Student: The target is a TF-B3 domain-containing protein from Tripterygium wilfordii: MAFFEKTLTSTDVEKRLSIPTRCFAHFKGRIEGTHAVGLKVKDDKGQLMTFCCTTRKKGYKKPVFTKGWREYVRRKKLRAGDKIVFQPSGDEDGGVVYKIEAKRRITILGPQVWCNVSDA

The starting minibinder is: QNKSLKDALEFLENRGEFESEENAIDIYNIIYSAYEEQKKKFAKSKSSEAAEQIELLEKLLALISIKIEKFKEEKKQ

Here is the predicted structure of the unmutated complex.
């Protein structure tokens, strides 16, 4: 089951989401011998999106999220240091659907807590 | 420290949400503990820094109370 949490880097926010290494096999399997696949992803409000999951054509073939992910970043105004939670949500017409949540850390004089990020 | 509190307040006022009523209550209690500690510090020091922190924490607690009540209203709907 593909499940990961990731604290976003500047590159993740500005260019493409780099997939954690432990999840490579799952996402490479979804590409199924091509360079790209559209993943169905729901946000915390149930809004359906399509994230393009691709590999590089040359060199090390690391799966990344590109189109769709960048639109999500812009809509939520995510920044480096924010965290995403990405997990399977179930099956629907057309295969596996994923769920994504975005969280931002706030600091209260010492303790830190994570809160969900709504649309901008 | 006051920048962090101002940033948290702005975030929660505009864009922050909680996962659930229970999560909101847990965070409220974390903030409440910090608030009680700052009141003790202010009583000893009378510093303007502690006074400002108390004011910001009070605003955070009030804001989160409103968000908790919205969960209760949504359950009734």
């Amino acid at each position: 089951m593909a499940f990961f949490e990731k604290t976003l880097t500047s590159t993740d926010v500005e260019k493409r989401l780099s997939i954690p290494t432990r999840c490579f096999a799952h996402f490479k399997g979804r590409i199924e011998g091509t360079h790209a696949v559209g993943l169905k992803v729901k946000d915390d409000k149930g809004q359906l999106m399509t994230f393009c999951c691709t590999t590089r054509k040359k060199g090390y073939k690391k799966p990344v999220f590109t189109k769709g992910w960048r639109e999500y970043v812009r809509r939520k105004k995510l920044r480096a240091g924010d965290k995403i939670v990405f997990q399977p949500s179930g099956d629907e017409d057309g295969g596996v659907v994923y769920k994504i949540e975005a969280k931002r850390r706030i600091t209260i004089l010492g303790p830190q807590v994570w809160c969900n990020v709504s649309d901008a | 420290q006051n920048k962090s509190l101002k940033d948290a307040l702005e975030f929660l006022e505009n864009r922050g949400e909680f996962e659930s009523e229970e999560n909101a209550i847990d965070i409220y209690n974390i903030i409440y503990s910090a608030y009680e500690e700052q009141k003790k510090k202010f009583a000893k020091s009378k510093s303007s820094e502690a006074a400002e922190q108390i004011e910001l924490l009070e605003k955070l607690l009030a804001l989160i109370s409103i968000k908790i009540e919205k969960f209760k209203e949504e359950k009734k709907q």

All structures and binding effects here are computed estimates, untested by experiment.

Does R15Q, in the binder's first helix, improve predicted binding, or is it a liability?

Tutor: It improves it, and becomes the baseline. R15 hydrogen-bonds to the backbone of the target's K76 and S118, but carries a positive charge near the target's R104. Neutral glutamine keeps those bonds, so the gain probably comes from relieving repulsion.

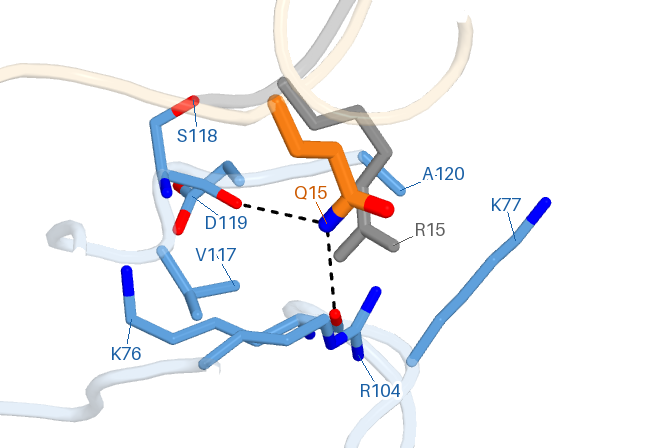
R15Q near target K76, R104 and S118, with the old side chain gray, the new one orange and target residues blue. In every panel, a dashed line is a polar contact in that particular model; the discussion ignores those that don't recur across predictions.

Student: True or false: S4N with L5Y, in the same helix, would boost predicted affinity.

Tutor: False; it falls sharply, and the complex can't be modeled reliably. In the baseline, S4 grazes the target's T107 and L5 rests against its I108 and L109. Tyrosine may fit that greasy patch poorly, but either mutation could be responsible.

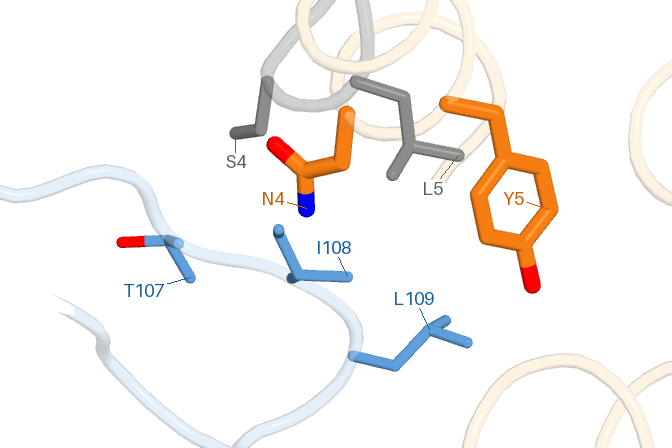
S4N and L5Y beside target T107, I108 and L109.

Student: Would Q1S with S4D help or hurt the modeled interaction?

Tutor: Help, and both join the baseline. D4 sits against the target's T107 more fully than serine does, and S1 brushes its L109, where Q1 has no lasting contact. Aspartate also tends to stabilize the start of a helix, though the credit can't be divided.

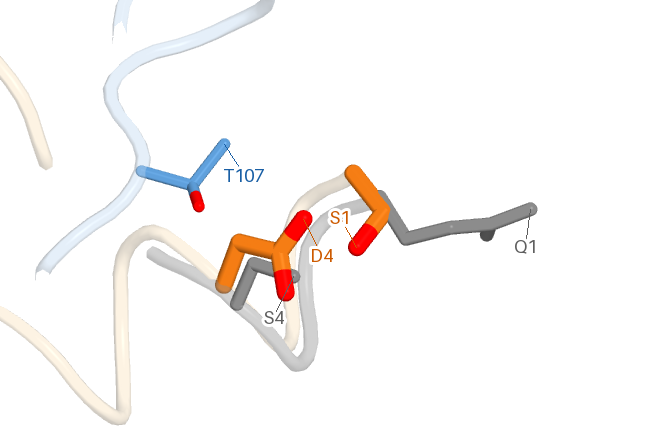
Q1S and S4D, with target T107.

Student: Do F18V and E19S, in the loop after the first helix, improve predicted binding, or are they a liability?

Tutor: They improve it, so both are carried forward. Surprisingly, position 18 loses its contact with the target's C115, and the binder's E19 and E17 lose salt bridges to K103 and K45. However, E17 no longer lies near the target's like-charged D44, the binder's N23 gains a hydrogen bond to the W114 backbone, and its I30 reaches I108. A trimmer loop may let the second helix settle better.

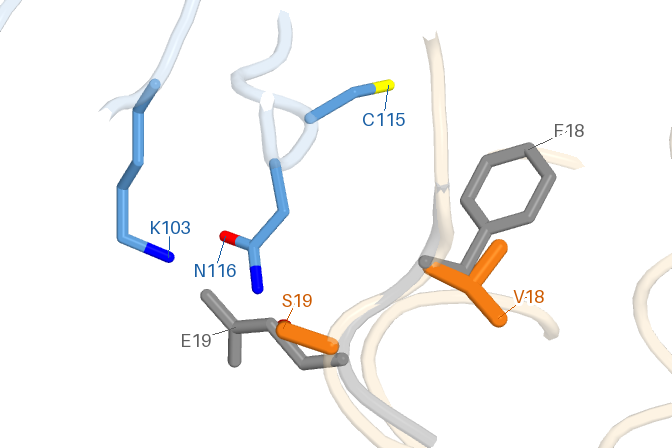
F18V and E19S near target K103, C115 and N116.

Student: True or false: N23T in the second helix, with L60F in the third, would raise computed affinity.

Tutor: False; it drops steeply, with no dependable binding arrangement. Threonine may be too short to replace N23's bond to the target's W114 backbone. L60 only skims the target's I108, and a ring there might crowd the helices. Neither explanation is established.

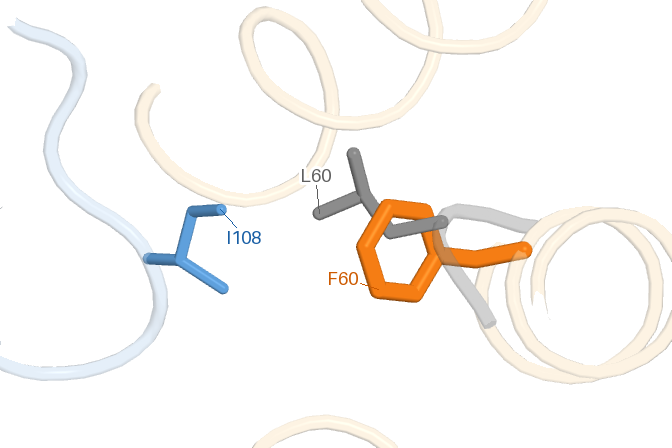
L60F beside target I108.

Student: Would L5P with F11Y, both in the first helix, help or hurt predicted binding?

Tutor: Hurt. Y11 adds hydrogen bonds to the backbone of the target's C115 and N116, but loses F11's contact with V117. P5 keeps the target's L109 but lets go of I108, and the binder's Q53 slips off L109. The new bonds apparently don't repay the lost nonpolar contact, and proline may also disturb the helix.

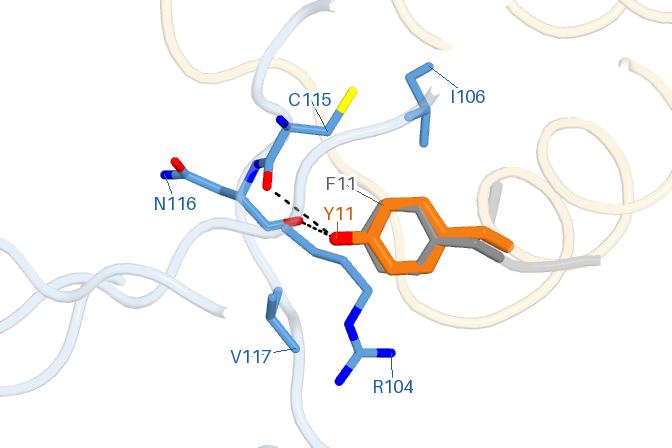
F11Y among target R104, I106, C115, N116 and V117.

Student: Does Q15V improve modeled binding, or is it a liability?

Tutor: It's a liability. Valine keeps a backbone-to-backbone bond with the target's S118 and still touches A120. It has no polar tip, though, so glutamine's bonds to the K76 and S118 backbone disappear, as does contact with V117. This position seems to need both reach and a hydrogen-bond donor.

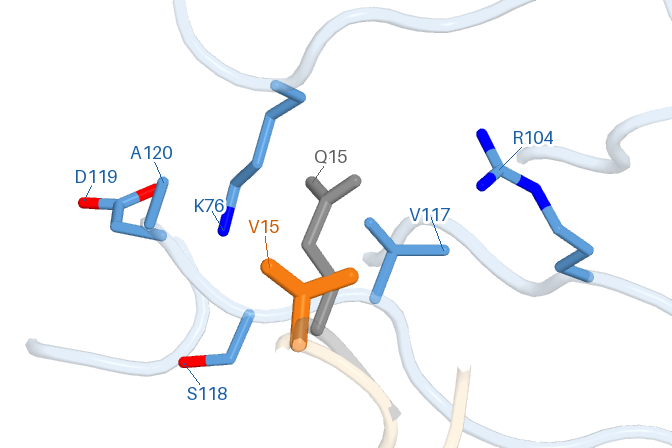
Q15V near target K76, V117, S118 and A120.

Student: True or false: G16H, in the loop, would boost expected affinity.

Tutor: False; it goes far down. G16 lightly touches the target's N116, whereas histidine brushes S118 and D119. Next door, the binder's Q15 loses its bond to K76, its contact with V117 and its backbone pairing with S118, despite forming another bond to S118. Glycine probably permits a turn that a side chain disrupts.

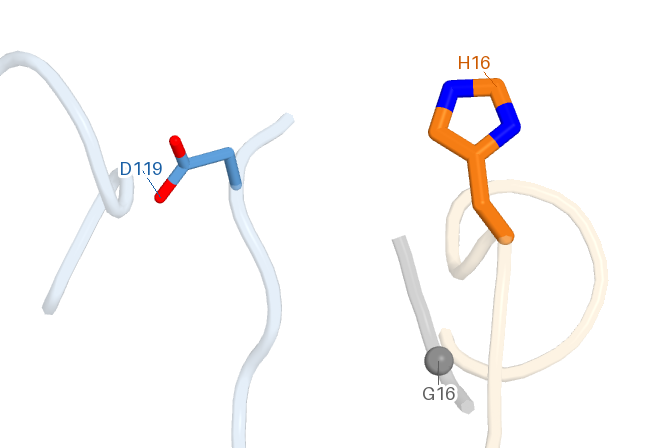
G16H near target D119, with the old binder superimposed on the new pose.

Student: Would Q38V, in the second helix, help or hurt the predicted interaction?

Tutor: Neither, really, so Q38 stays. Glutamine lies against the target's L109, and the shorter valine hardly reaches it. That contact seems to contribute little.

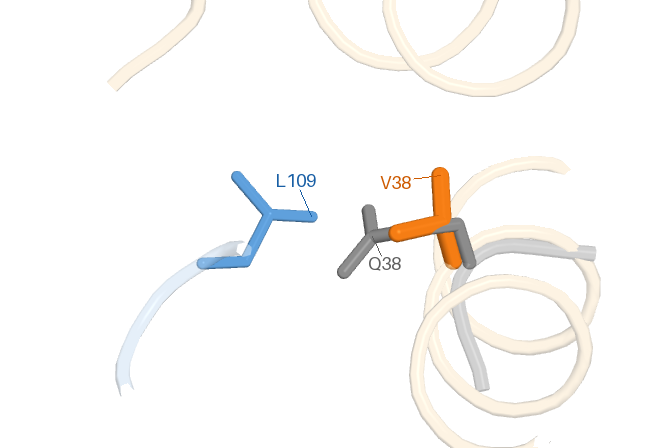
Q38V beside target L109.

Student: Do D4N and I27Y, in the first and second helices, improve computed binding, or are they a liability?

Tutor: They're a major liability. N4 still meets the target's T107. Y27 keeps isoleucine's contact with V113, adds C115 and bonds to the W114 backbone. But the binder's N23 loses its own bond to W114, I30 leaves I108, and Q15 leaves V117. The ring may displace its neighbors, although losing D4's charge could also matter.

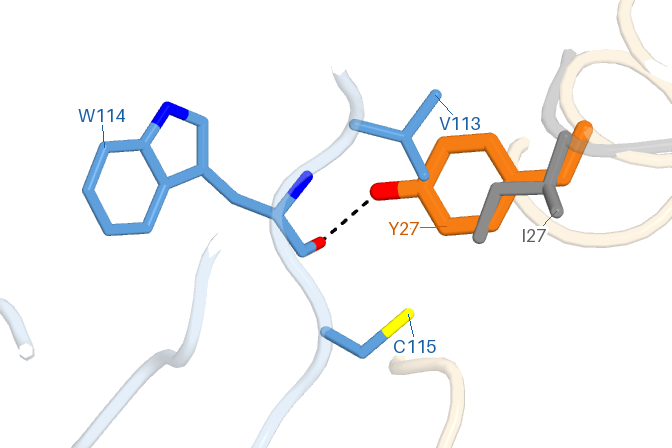
I27Y against target V113, W114 and C115.

Student: True or false: S1Y at the binder's tip, with S19Q in the loop, would increase predicted affinity.

Tutor: False; it decreases. Y1 just grazes the target's L109, as serine does. Q19 turns faint contact into hydrogen bonds with the target's E101 and N116, and the binder's E17 returns to K45 and the like-charged D44. Meanwhile N23 loses its W114 bond, so the pair may undo the arrangement gained in round four.

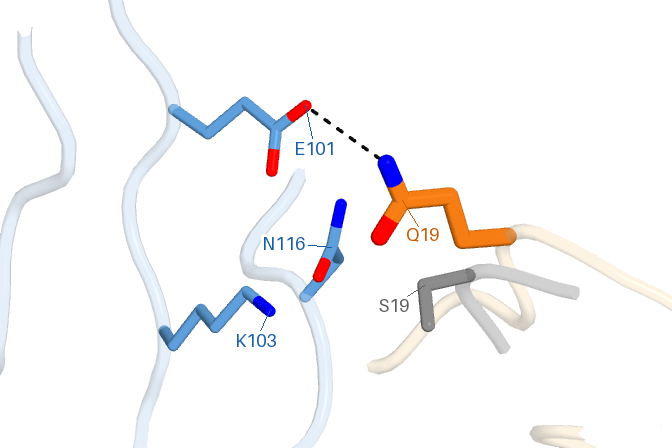
S19Q near target E101, K103 and N116.

Student: Would A8M, in the first helix, with N23L help or hurt modeled binding?

Tutor: Hurt, badly. A8 nestles against the target's I106. Methionine also reaches I108, but the binder's D4, L5 and Q15 lose T107, I108 and V117 respectively, as though the helix were wedged away. Leucine's side chain also can't make N23's hydrogen bond to W114. Both mutations are plausible causes.

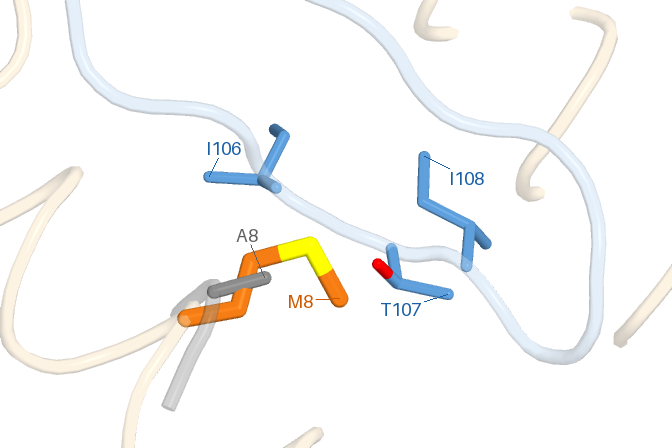
A8M beside target I106, T107 and I108.

Student: Do G16T and Q53Y, the latter in the third helix, improve predicted binding, or are they a liability?

Tutor: They're a severe liability, and the modeled placement becomes too uncertain to read contacts from. Branched threonine may resist the turn at G16, which would fit the histidine result. Q53 borders the target's L109, and tyrosine's effect there can't be separated out.

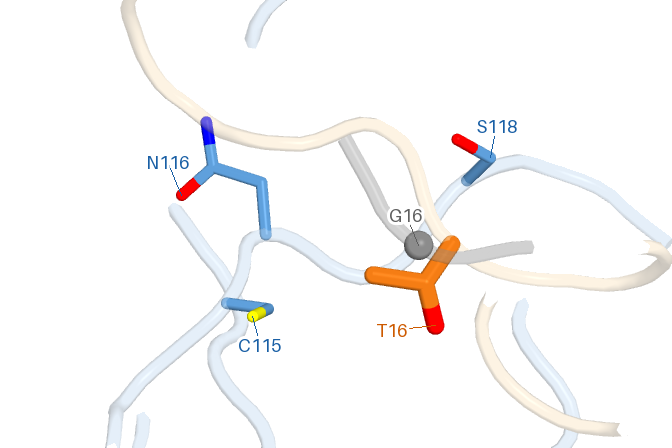
G16T near target C115, N116 and S118.

Student: True or false: Q53R alone would boost computed affinity.

Tutor: False; it stays about level, and the baseline keeps Q53. Both side chains lean on the target's L109. Arginine's flexible stem presumably does the same job as glutamine's, and its charge finds no partner on the target.

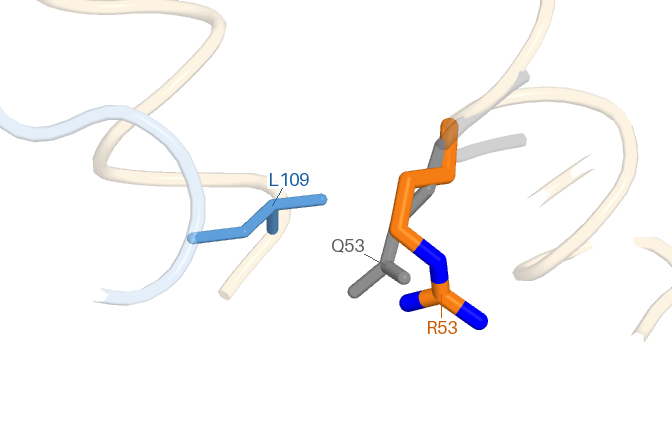
Q53R beside target L109.

Student: Would F11N help or hurt the expected interaction?

Tutor: Hurt, by a wide margin. F11 spans the target's R104, I106, C115 and V117, while asparagine retains only I106. A small polar side chain likely leaves this mostly hydrophobic surface poorly covered. Because the mutation comes alone, it is strong evidence that F11 anchors the interface.

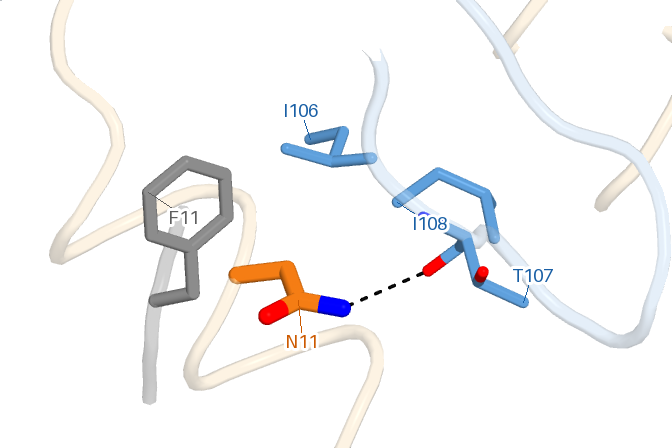
F11N near target I106, T107 and I108, with the old binder overlaid on the new pose.

Student: Do F11W and the loop mutation E17D improve modeled binding, or are they a liability?

Tutor: They're a large liability, which the contacts don't explain. W11 keeps phenylalanine's partners and adds the target's N116, the binder's L12 gains I106 and C115, and D17 preserves the backbone bond to N116. Strain from the larger ring or from aspartate in the loop is only a guess.

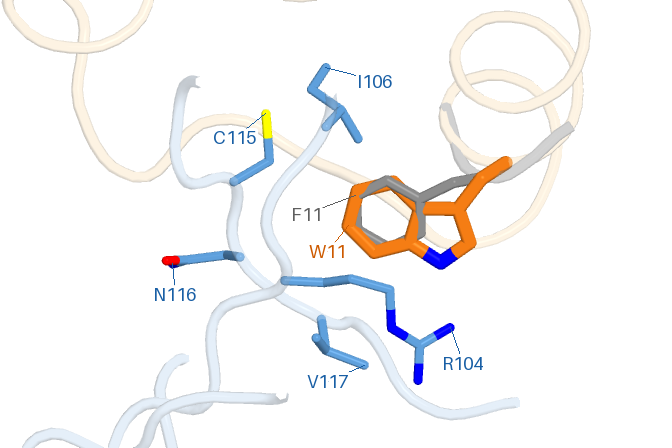
F11W among target R104, I106, C115, N116 and V117.

Student: True or false: Q38R with L60I would raise predicted affinity.

Tutor: False; it plunges, and no trustworthy pose emerges. In the baseline, Q38 meets the target's L109 and L60 skims its I108. Valine is tolerated at 38, so glutamine itself isn't essential. Arginine's length or charge, or isoleucine's branching within the third helix, might be the trouble.

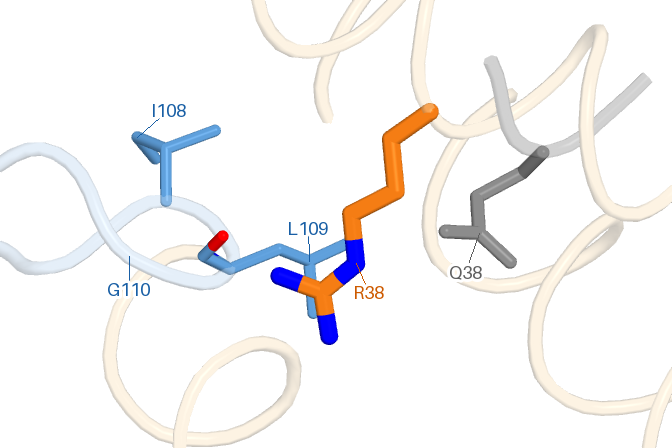
Q38R near target I108, L109 and G110, with the variant placed on the earlier design's pose.

Student: Would F11W with G16A help or hurt computed binding?

Tutor: Hurt, greatly, leaving the binder's position on the target uncertain. The pair enlarges the ring facing the target's I106 and C115 and adds a methyl group to the turn by N116. Each position has already fared poorly when changed, so either could account for it.

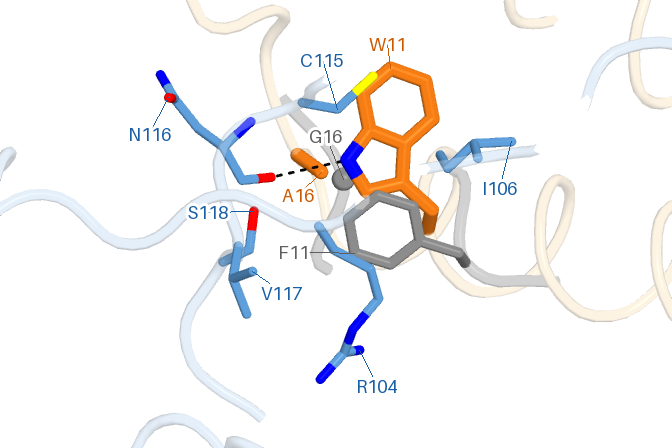
F11W and G16A near target R104, I106, C115, N116, V117 and S118.

Student: Do S1Y and Q15W improve predicted binding, or are they a liability?

Tutor: They're a heavy liability. Y1 has no persistent target contact. Like valine, W15 keeps the backbone pairing with the target's S118 and touches A120, but loses glutamine's side-chain bonds and V117. The binder's I30 also leaves P111. Bulk seems no substitute for a well-placed polar tip, though S1Y may contribute.

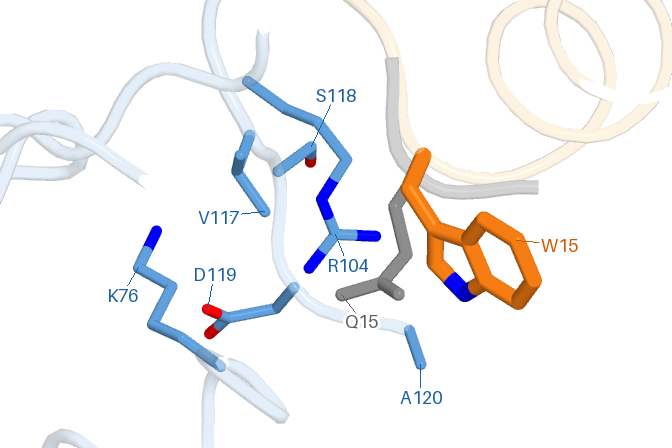
Q15W near target K76, V117, S118 and A120.

Student: Which design comes out best overall?

Tutor: The baseline from round four, carrying Q1S, S4D, R15Q, F18V and E19S. It is predicted to bind far better than the start, with a confidently modeled interface.

Its sequence is: SNKDLKDALEFLENQGEVSSEENAIDIYNIIYSAYEEQKKKFAKSKSSEAAEQIELLEKLLALISIKIEKFKEEKKQ

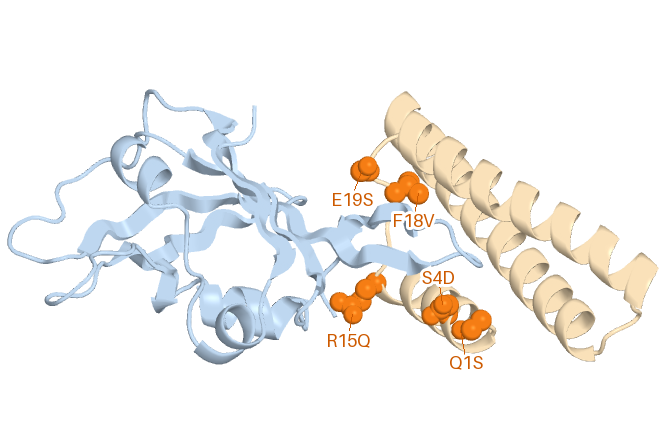
The whole final complex, with the target pale blue, the binder pale orange and side chains that differ from the start as orange spheres.

Student: So what does this target want from a binder?

Tutor: The predictions favor close-fitting nonpolar cover for the target's strands and the loop between them. On the binder, that means phenylalanine at 11 over I106, C115 and V117, a small A8 against I106, and L5 against I108 and L109. Isoleucines at 27, 30 and 31 together cover I108, P111 and V113.

They also favor neutral hydrogen-bond donors facing the target's backbone: Q15 for K76 and S118, and N23 for W114. The binder's loop does best with glycine at 16, E17's backbone paired with N116, and the compact V18 and S19. D4 lies against T107, while positions 38 and 53 tolerate some change beside L109.

The models argue against positive charge near the target's R104, a side chain at 16, a small polar residue at 11, and losing the polar tip at 15. Extra bulk at 5, 8, 11, 15 or 27 is also suspect, though that evidence comes largely from paired mutations. Added hydrogen bonds or salt bridges bring no predicted gain in variants that give up the existing fit.